The target is a Roadblock/LAMTOR2 domain-containing protein from the TACK group.

Target sequence: MLSAEEVKKLDEACDKLVEHPKVRFAGVINDRGNMVAGDIKTGIKLYDTDARRKMRFNELVLEHSMRKEDDEILGSISFIASKREKVLMISIPMGEHLIIISAEPDSSVSEITGLCGKLFGL

Starting minibinder: SEIKKKVAEAIEKTEEAIEEVKDKLKTGNRKKVYELVVEFFYEAVELFFELKEELKKVKKGEESDLSAEEIRSIMRYYVHFLRFLIRVANRLV

Predicted starting complex, target first:
Amino acid sequence: MLSAEEVKKLDEACDKLVEHPKVRFAGVINDRGNMVAGDIKTGIKLYDTDARRKMRFNELVLEHSMRKEDDEILGSISFIASKREKVLMISIPMGEHLIIISAEPDSSVSEITGLCGKLFGL
Amino acid sequence: SEIKKKVAEAIEKTEEAIEEVKDKLKTGNRKKVYELVVEFFYEAVELFFELKEELKKVKKGEESDLSAEEIRSIMRYYVHFLRFLIRVANRLV
Repeated sequence: MLSAEEVKKLDEACDKLVEHPKVRFAGVINDRGNMVAGDIKTGIKLYDTDARRKMRFNELVLEHSMRKEDDEILGSISFIASKREKVLMISIPMGEHLIIISAEPDSSVSEITGLCGKLFGL
Repeated sequence: SEIKKKVAEAIEKTEEAIEEVKDKLKTGNRKKVYELVVEFFYEAVELFFELKEELKKVKKGEESDLSAEEIRSIMRYYVHFLRFLIRVANRLV
């Protein structure tokens, strides 16, 4: 479980990430798909959107968990990126947590993941 | 055989859940379908983590009535099931 001080540092890193003009969203989720930093404090009116977002977060957690089975052969996961017509989604493992980023579809994956590494100490 | 029996029953229930969701989508009962999706989703998430713990035991040499390969295959099946449920949820917008 993260301390209040750890959460504050994660919130600050997420805030700096979203300063990037191509980044739409940055948050940190735990292994149950619950957001622990980033957009937590603003989700009041988003009940329907919250439920679907949490399901997508859980799917990402499970996908990372499944793919970690190849770590002995392929090495650890640096990130998973999904480029779609309307969005670039990036998920980055950090211990038992995932950093979740959505960005403009024409964004540079290497630029965003590099920035993320600096901000989260990866 | 406790985990193997539990998994077999879960897969059967999951196959029934897929058909139930598909049938109810045709009737347009959005609230009922949404409630089923949420219920099935979190049941599948819990089973996935049980399988993950079983996989850890097998990798450490503990006995199981499922091989590591069988456990990984079932975990993969459930990731696909979660994706199906998310696609259904997206249609309810």

All structures and binding outcomes here are computational predictions, and none has been measured.

## Candidate 1

Problem: Binder K52, on helix 2, hydrogen-bonds to target S65. For predicted binding, is K52->R an upgrade or a downgrade?

Solution: A large upgrade, and it becomes the running best. The arginine lies against target D31 and hydrogen-bonds to its backbone. Its longer reach probably outweighs repulsion from nearby target R32.

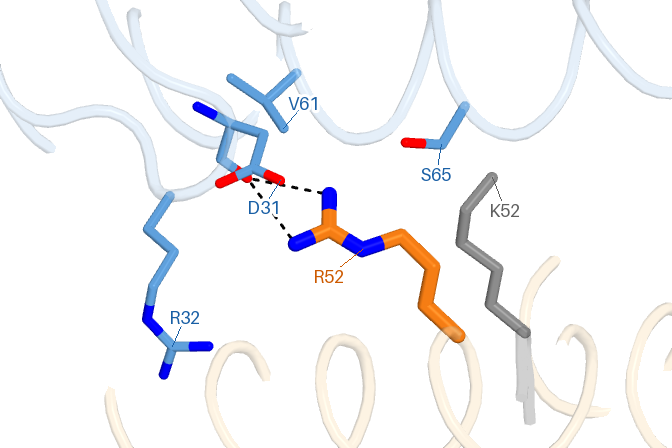
K52->R near target D31, R32 and S65, with the old side chain gray, the new one orange and target residues blue. Here and below, any dashes link polar atoms that lie close in one sampled model; the discussion ignores those that don't recur across predictions.

## Candidate 2

Problem: Binder Y42 rests on target K54, and binder F48 on target L62, S65 and M66. Judge Y42->G + F48->L: does predicted binding drop?

Solution: Yes, it drops sharply. Glycine makes no lasting contact, leucine keeps only target L62, and binder V79 and L82 lose that residue. Reduced hydrophobic packing is the likely cause, though neither edit is isolated.

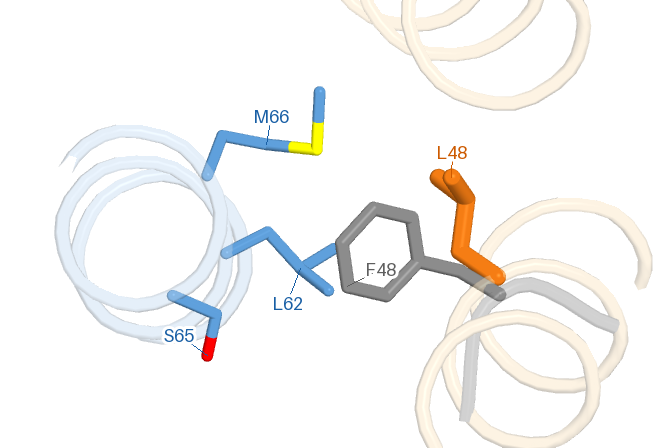
F48->L beside target L62, S65 and M66.

## Candidate 3

Problem: Binder Y34 grazes target A51 and R52, and binder E46 salt-bridges to target R32. Binder F49 contacts target R32 and L62, while binder V93 meets target R52. Is Y34->W + E46->M + F49->L + V93->A deleterious to predicted binding?

Solution: Yes, severely. No reliable bound structure emerges, so the lost salt bridge and smaller side chains at 49 and 93 are only suspects.

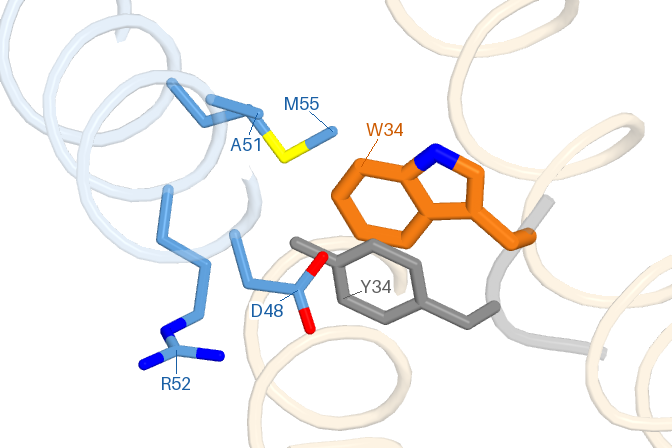
Y34->W near target A51 and R52.

## Candidate 4

Problem: Binder F41 covers target M55 and N58, and binder F49 covers target R32 and L62. Is predicted binding gained or reduced with F41->L + F49->T?

Solution: Greatly reduced. The binder cannot be placed with confidence, perhaps because removing both rings leaves too little surface to bury.

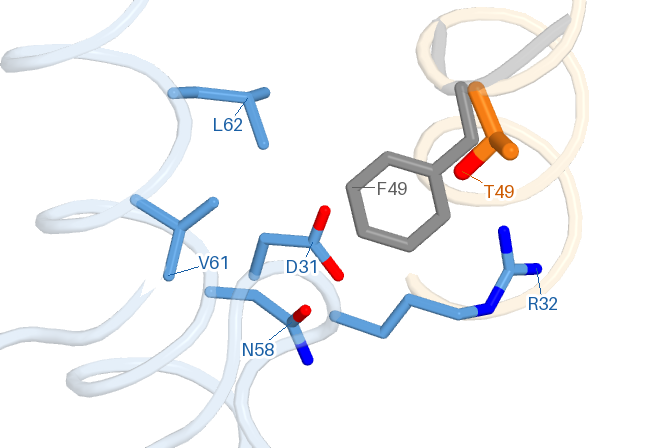
F49->T, laid onto the earlier design's pose, near target R32, N58 and L62.

## Candidate 5

Problem: Binder Y42 touches target K54, while binder R83, on helix 3, salt-bridges to target E59 and E63. Which direction does predicted affinity move with Y42->F + R83->S?

Solution: Upward, and both edits join the running best. Phenylalanine contacts target K54 and M55, binder V38 gains target A51, and serine merely brushes target E59. Better nonpolar packing may offset the lost salt bridges, but neither edit can claim sole credit.

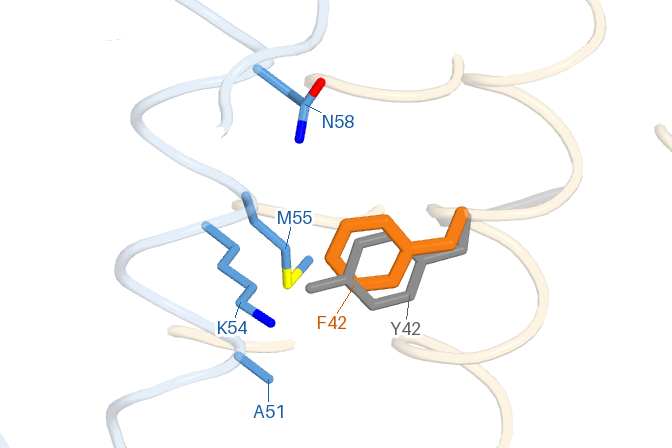
Y42->F beside target K54 and M55.

## Candidate 6

Problem: Binder R52 now salt-bridges to target D31 and hydrogen-bonds to its backbone and to target S65. Is R52->K predicted to make this binder stickier?

Solution: No, far less sticky. Lysine only skims target S65 and E96, and binder N90 loses its hydrogen bond to target R52. The reversal supports the idea that reaching target D31 matters more than positive charge alone.

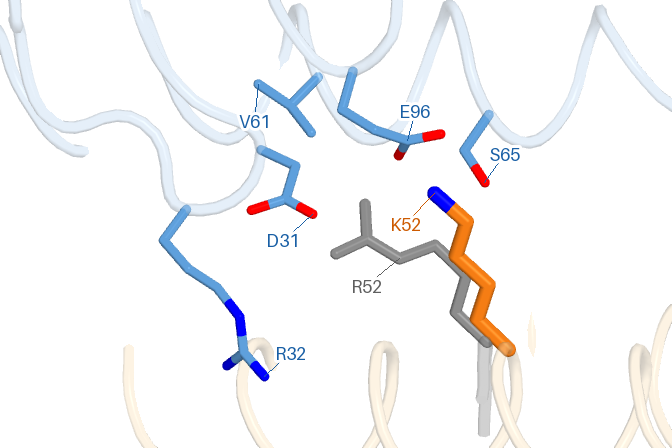
R52->K near target D31, S65 and E96.

## Candidate 7

Problem: Binder V93, at the chain's end, leans on target R52. For predicted binding, is V93->Q an upgrade or a downgrade?

Solution: Neither; a sideways move, and the running best stands. Glutamine hardly meets target R52, and binder I86 loses target M55, suggesting these contacts contribute little.

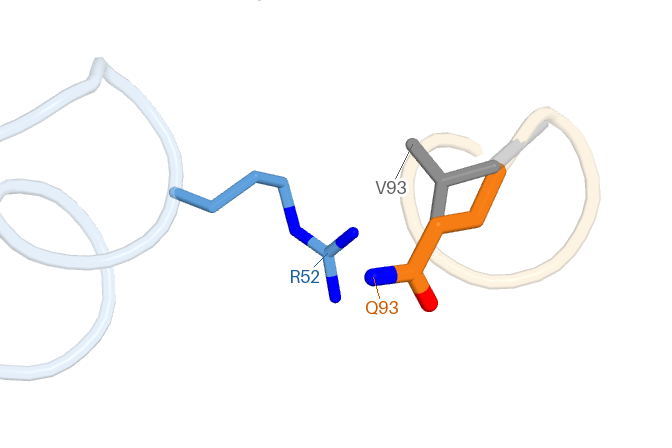
V93->Q beside target R52.

## Candidate 8

Problem: Binder F49, V79 and L82 all touch target L62. F49 also meets target R32, and binder V93 meets target R52. Judge F49->Y + V79->L + L82->V + V93->Q: does predicted binding drop?

Solution: No, it climbs, and all four edits enter the running best. Tyrosine sits against target R32, V61 and L62, hydrogen-bonding to target N58 and the R32 backbone. Leucine spans target L62, E63 and M66, valine and glutamine keep their predecessors' partners, and binder S83 hydrogen-bonds to target E59. The added hydroxyl and wider packing plausibly help, though their shares are unknown; V93->Q alone is neutral.

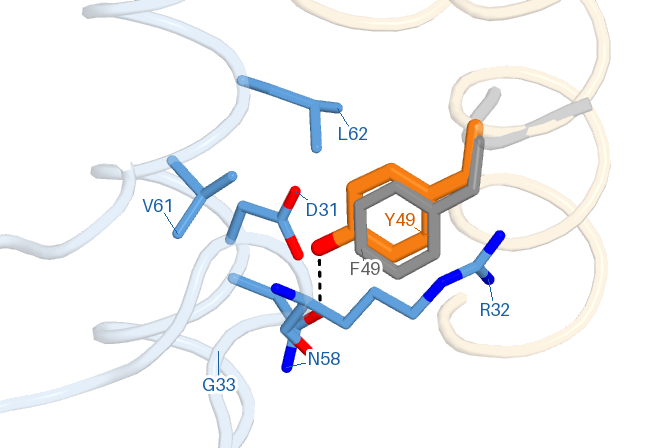
F49->Y among target R32, N58, V61 and L62.

## Candidate 9

Problem: Binder Y34, on helix 2, lies against target R52. Is Y34->E deleterious to predicted binding?

Solution: No, it is neutral and is not kept. Glutamate forms a salt bridge with target R52, apparently an even trade for the ring's packing.

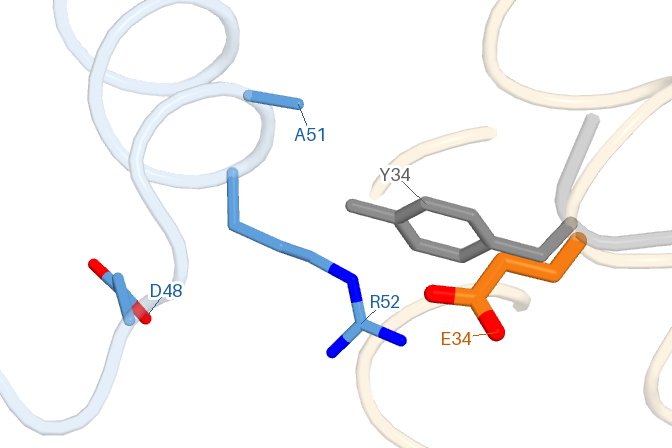
Y34->E near target D48, A51 and R52.

## Candidate 10

Problem: Binder R52 hydrogen-bonds to target S65 and the D31 backbone, while binder A89 grazes target R52 and M55. Is predicted binding gained or reduced with R52->E + A89->M?

Solution: Reduced. Methionine settles against target R52 and M55, but glutamate holds only target S65, and binder E46 loses its salt bridge to target R32. Losing target D31, which an acid would tend to repel, probably outweighs any added packing.

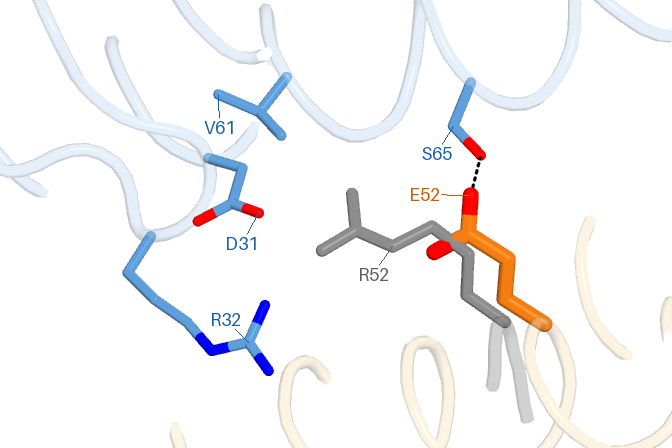
R52->E near target D31, R32 and S65.

## Candidate 11

Problem: Binder R52 links target D31, in a loop, with target S65, in a helix. Which direction does predicted affinity move with R52->H?

Solution: Steeply downward. Histidine makes only glancing contact with target S65 and E69, and seems too short to span the gap to target D31.

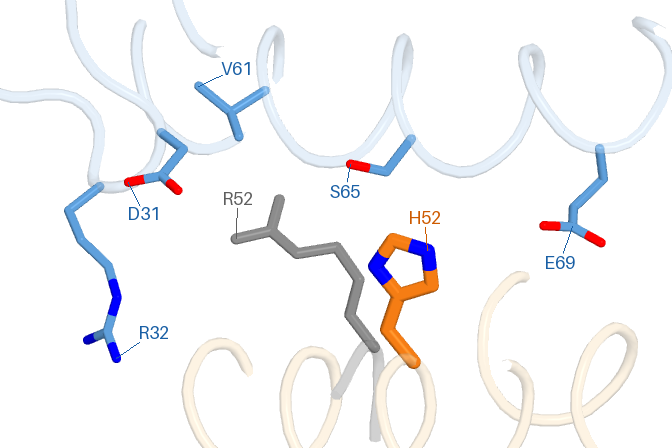
R52->H near target D31, S65 and E69.

## Candidate 12

Problem: Binder R52 engages target D31 and S65. Binder M75, R76 and L79 surround target M66, with L79 also touching target L62 and E63. Is R52->Y + M75->F + R76->Y + L79->H predicted to make this binder stickier?

Solution: No, much less sticky. There is no trustworthy complex to inspect, but losing binder R52 and crowding rings around target M66 could both contribute.

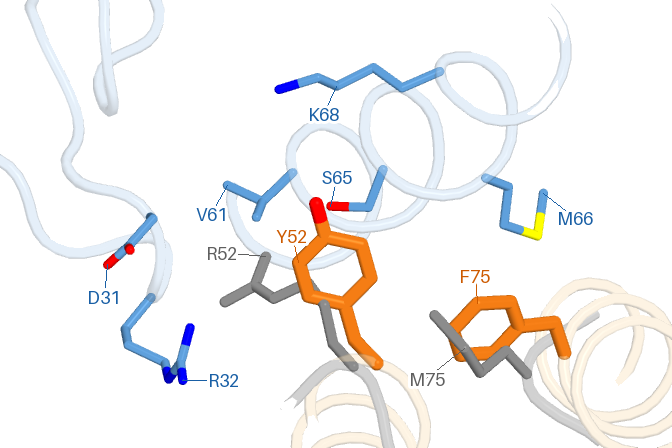
R52->Y + M75->F near target D31, S65 and M66.

## Candidate 13

Problem: Binder L79, on helix 3, covers target L62, E63 and M66. For predicted binding, is L79->M an upgrade or a downgrade?

Solution: Neither, so leucine stays. Methionine, also hydrophobic, covers the same residues. Hydrogen bonds from binder Y49 to the target R32 backbone and from binder S83 to target E59 disappear, suggesting neither is essential.

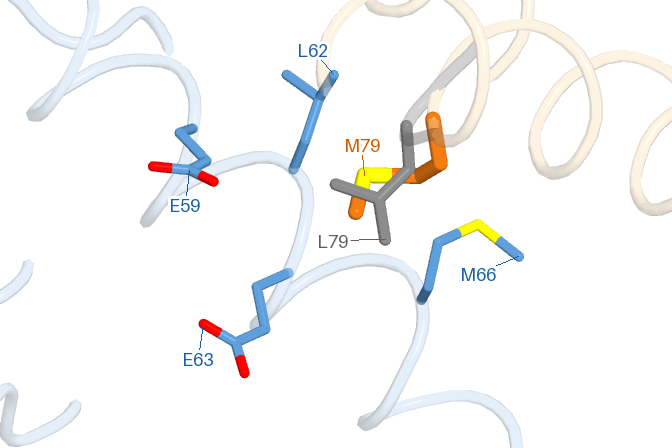
L79->M beside target L62, E63 and M66.

## Candidate 14

Problem: Binder V45, on helix 2, nestles against target N58 and L62. Judge V45->T: does predicted binding drop?

Solution: No, it holds steady, and valine stays. Threonine keeps both contacts, probably because it shares valine's branched shape.

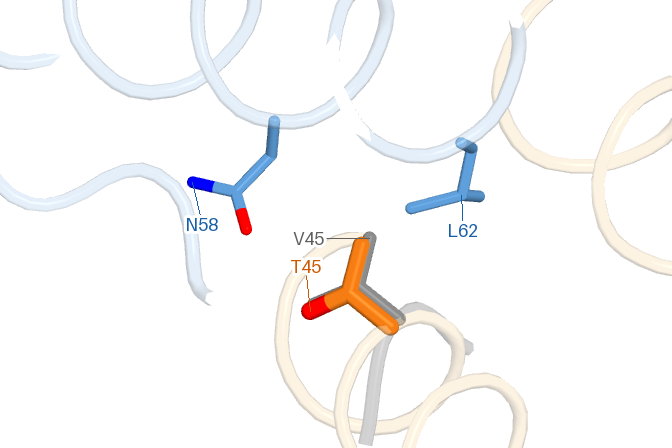
V45->T beside target N58 and L62.

## Candidate 15

Problem: Binder R52 donates hydrogen bonds to target S65 and the D31 backbone. Is R52->V deleterious to predicted binding?

Solution: Yes, deleterious. Valine finds no stable partner, although binder L55 gains target E69. The missing hydrogen bonds likely account for the decline; the contacts do not clearly explain why it is milder than with lysine or histidine.

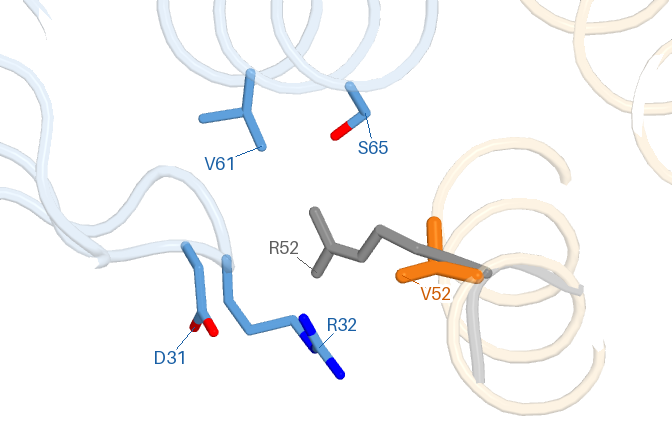
R52->V near target D31 and S65.

## Candidate 16

Problem: Binder Y49 contacts target R32, N58, V61 and L62. Binder R76 and L79 share target M66, with L79 also on target L62 and E63, and binder A89 brushes target R52 and M55. Is predicted binding gained or reduced with Y49->R + R76->V + L79->K + A89->N?

Solution: Heavily reduced. No dependable binding arrangement appears, so the cause is uncertain, but charged side chains at 49 and 79 would poorly suit hydrophobic target L62.

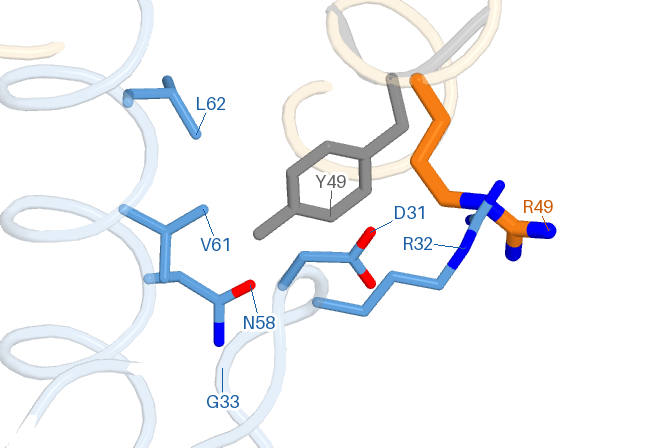
Y49->R, laid onto the earlier design's pose, near target R32, N58 and L62.

## What the predictions favor

The overall best is candidate 8, predicted to bind far better than the start. It carries Y42->F + F49->Y + K52->R + V79->L + L82->V + R83->S + V93->Q.

Final sequence: SEIKKKVAEAIEKTEEAIEEVKDKLKTGNRKKVYELVVEFFFEAVELFYELREELKKVKKGEESDLSAEEIRSIMRYYLHFVSFLIRVANRLQ

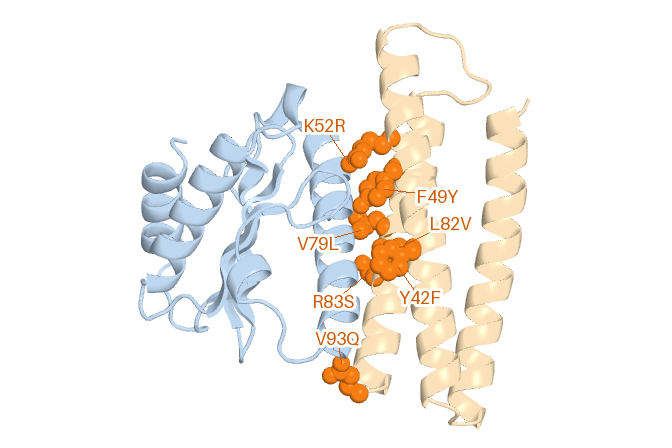
The final complex, with the target pale blue, the binder pale orange and side chains that differ from the start as orange spheres.

The predictions favor hydrophobic cover over target M55, L62 and M66. The binder supplies it with phenylalanines at 41, 42 and 48 and tyrosine at 49 on helix 2, and with M75, V82, I86 and leucine or methionine at 79 on helix 3. Support for these choices comes mostly from contacts and combined edits.

The clearest single preference is arginine at binder position 52, the only residue tried there that is seen to reach target D31. Binder E46 complements target R32, while binder K59 and R72 pair with target E69. Binder positions 34, 45 and 93 tolerate the polar replacements tried, and the salt bridges at 83 appear dispensable alongside Y42->F.

The predictions disfavor replacing binder R52, along with combinations that strip the rings from binder positions 41, 42, 48 and 49 or put charged or polar side chains at 79, facing the target's hydrophobic L62 and M66.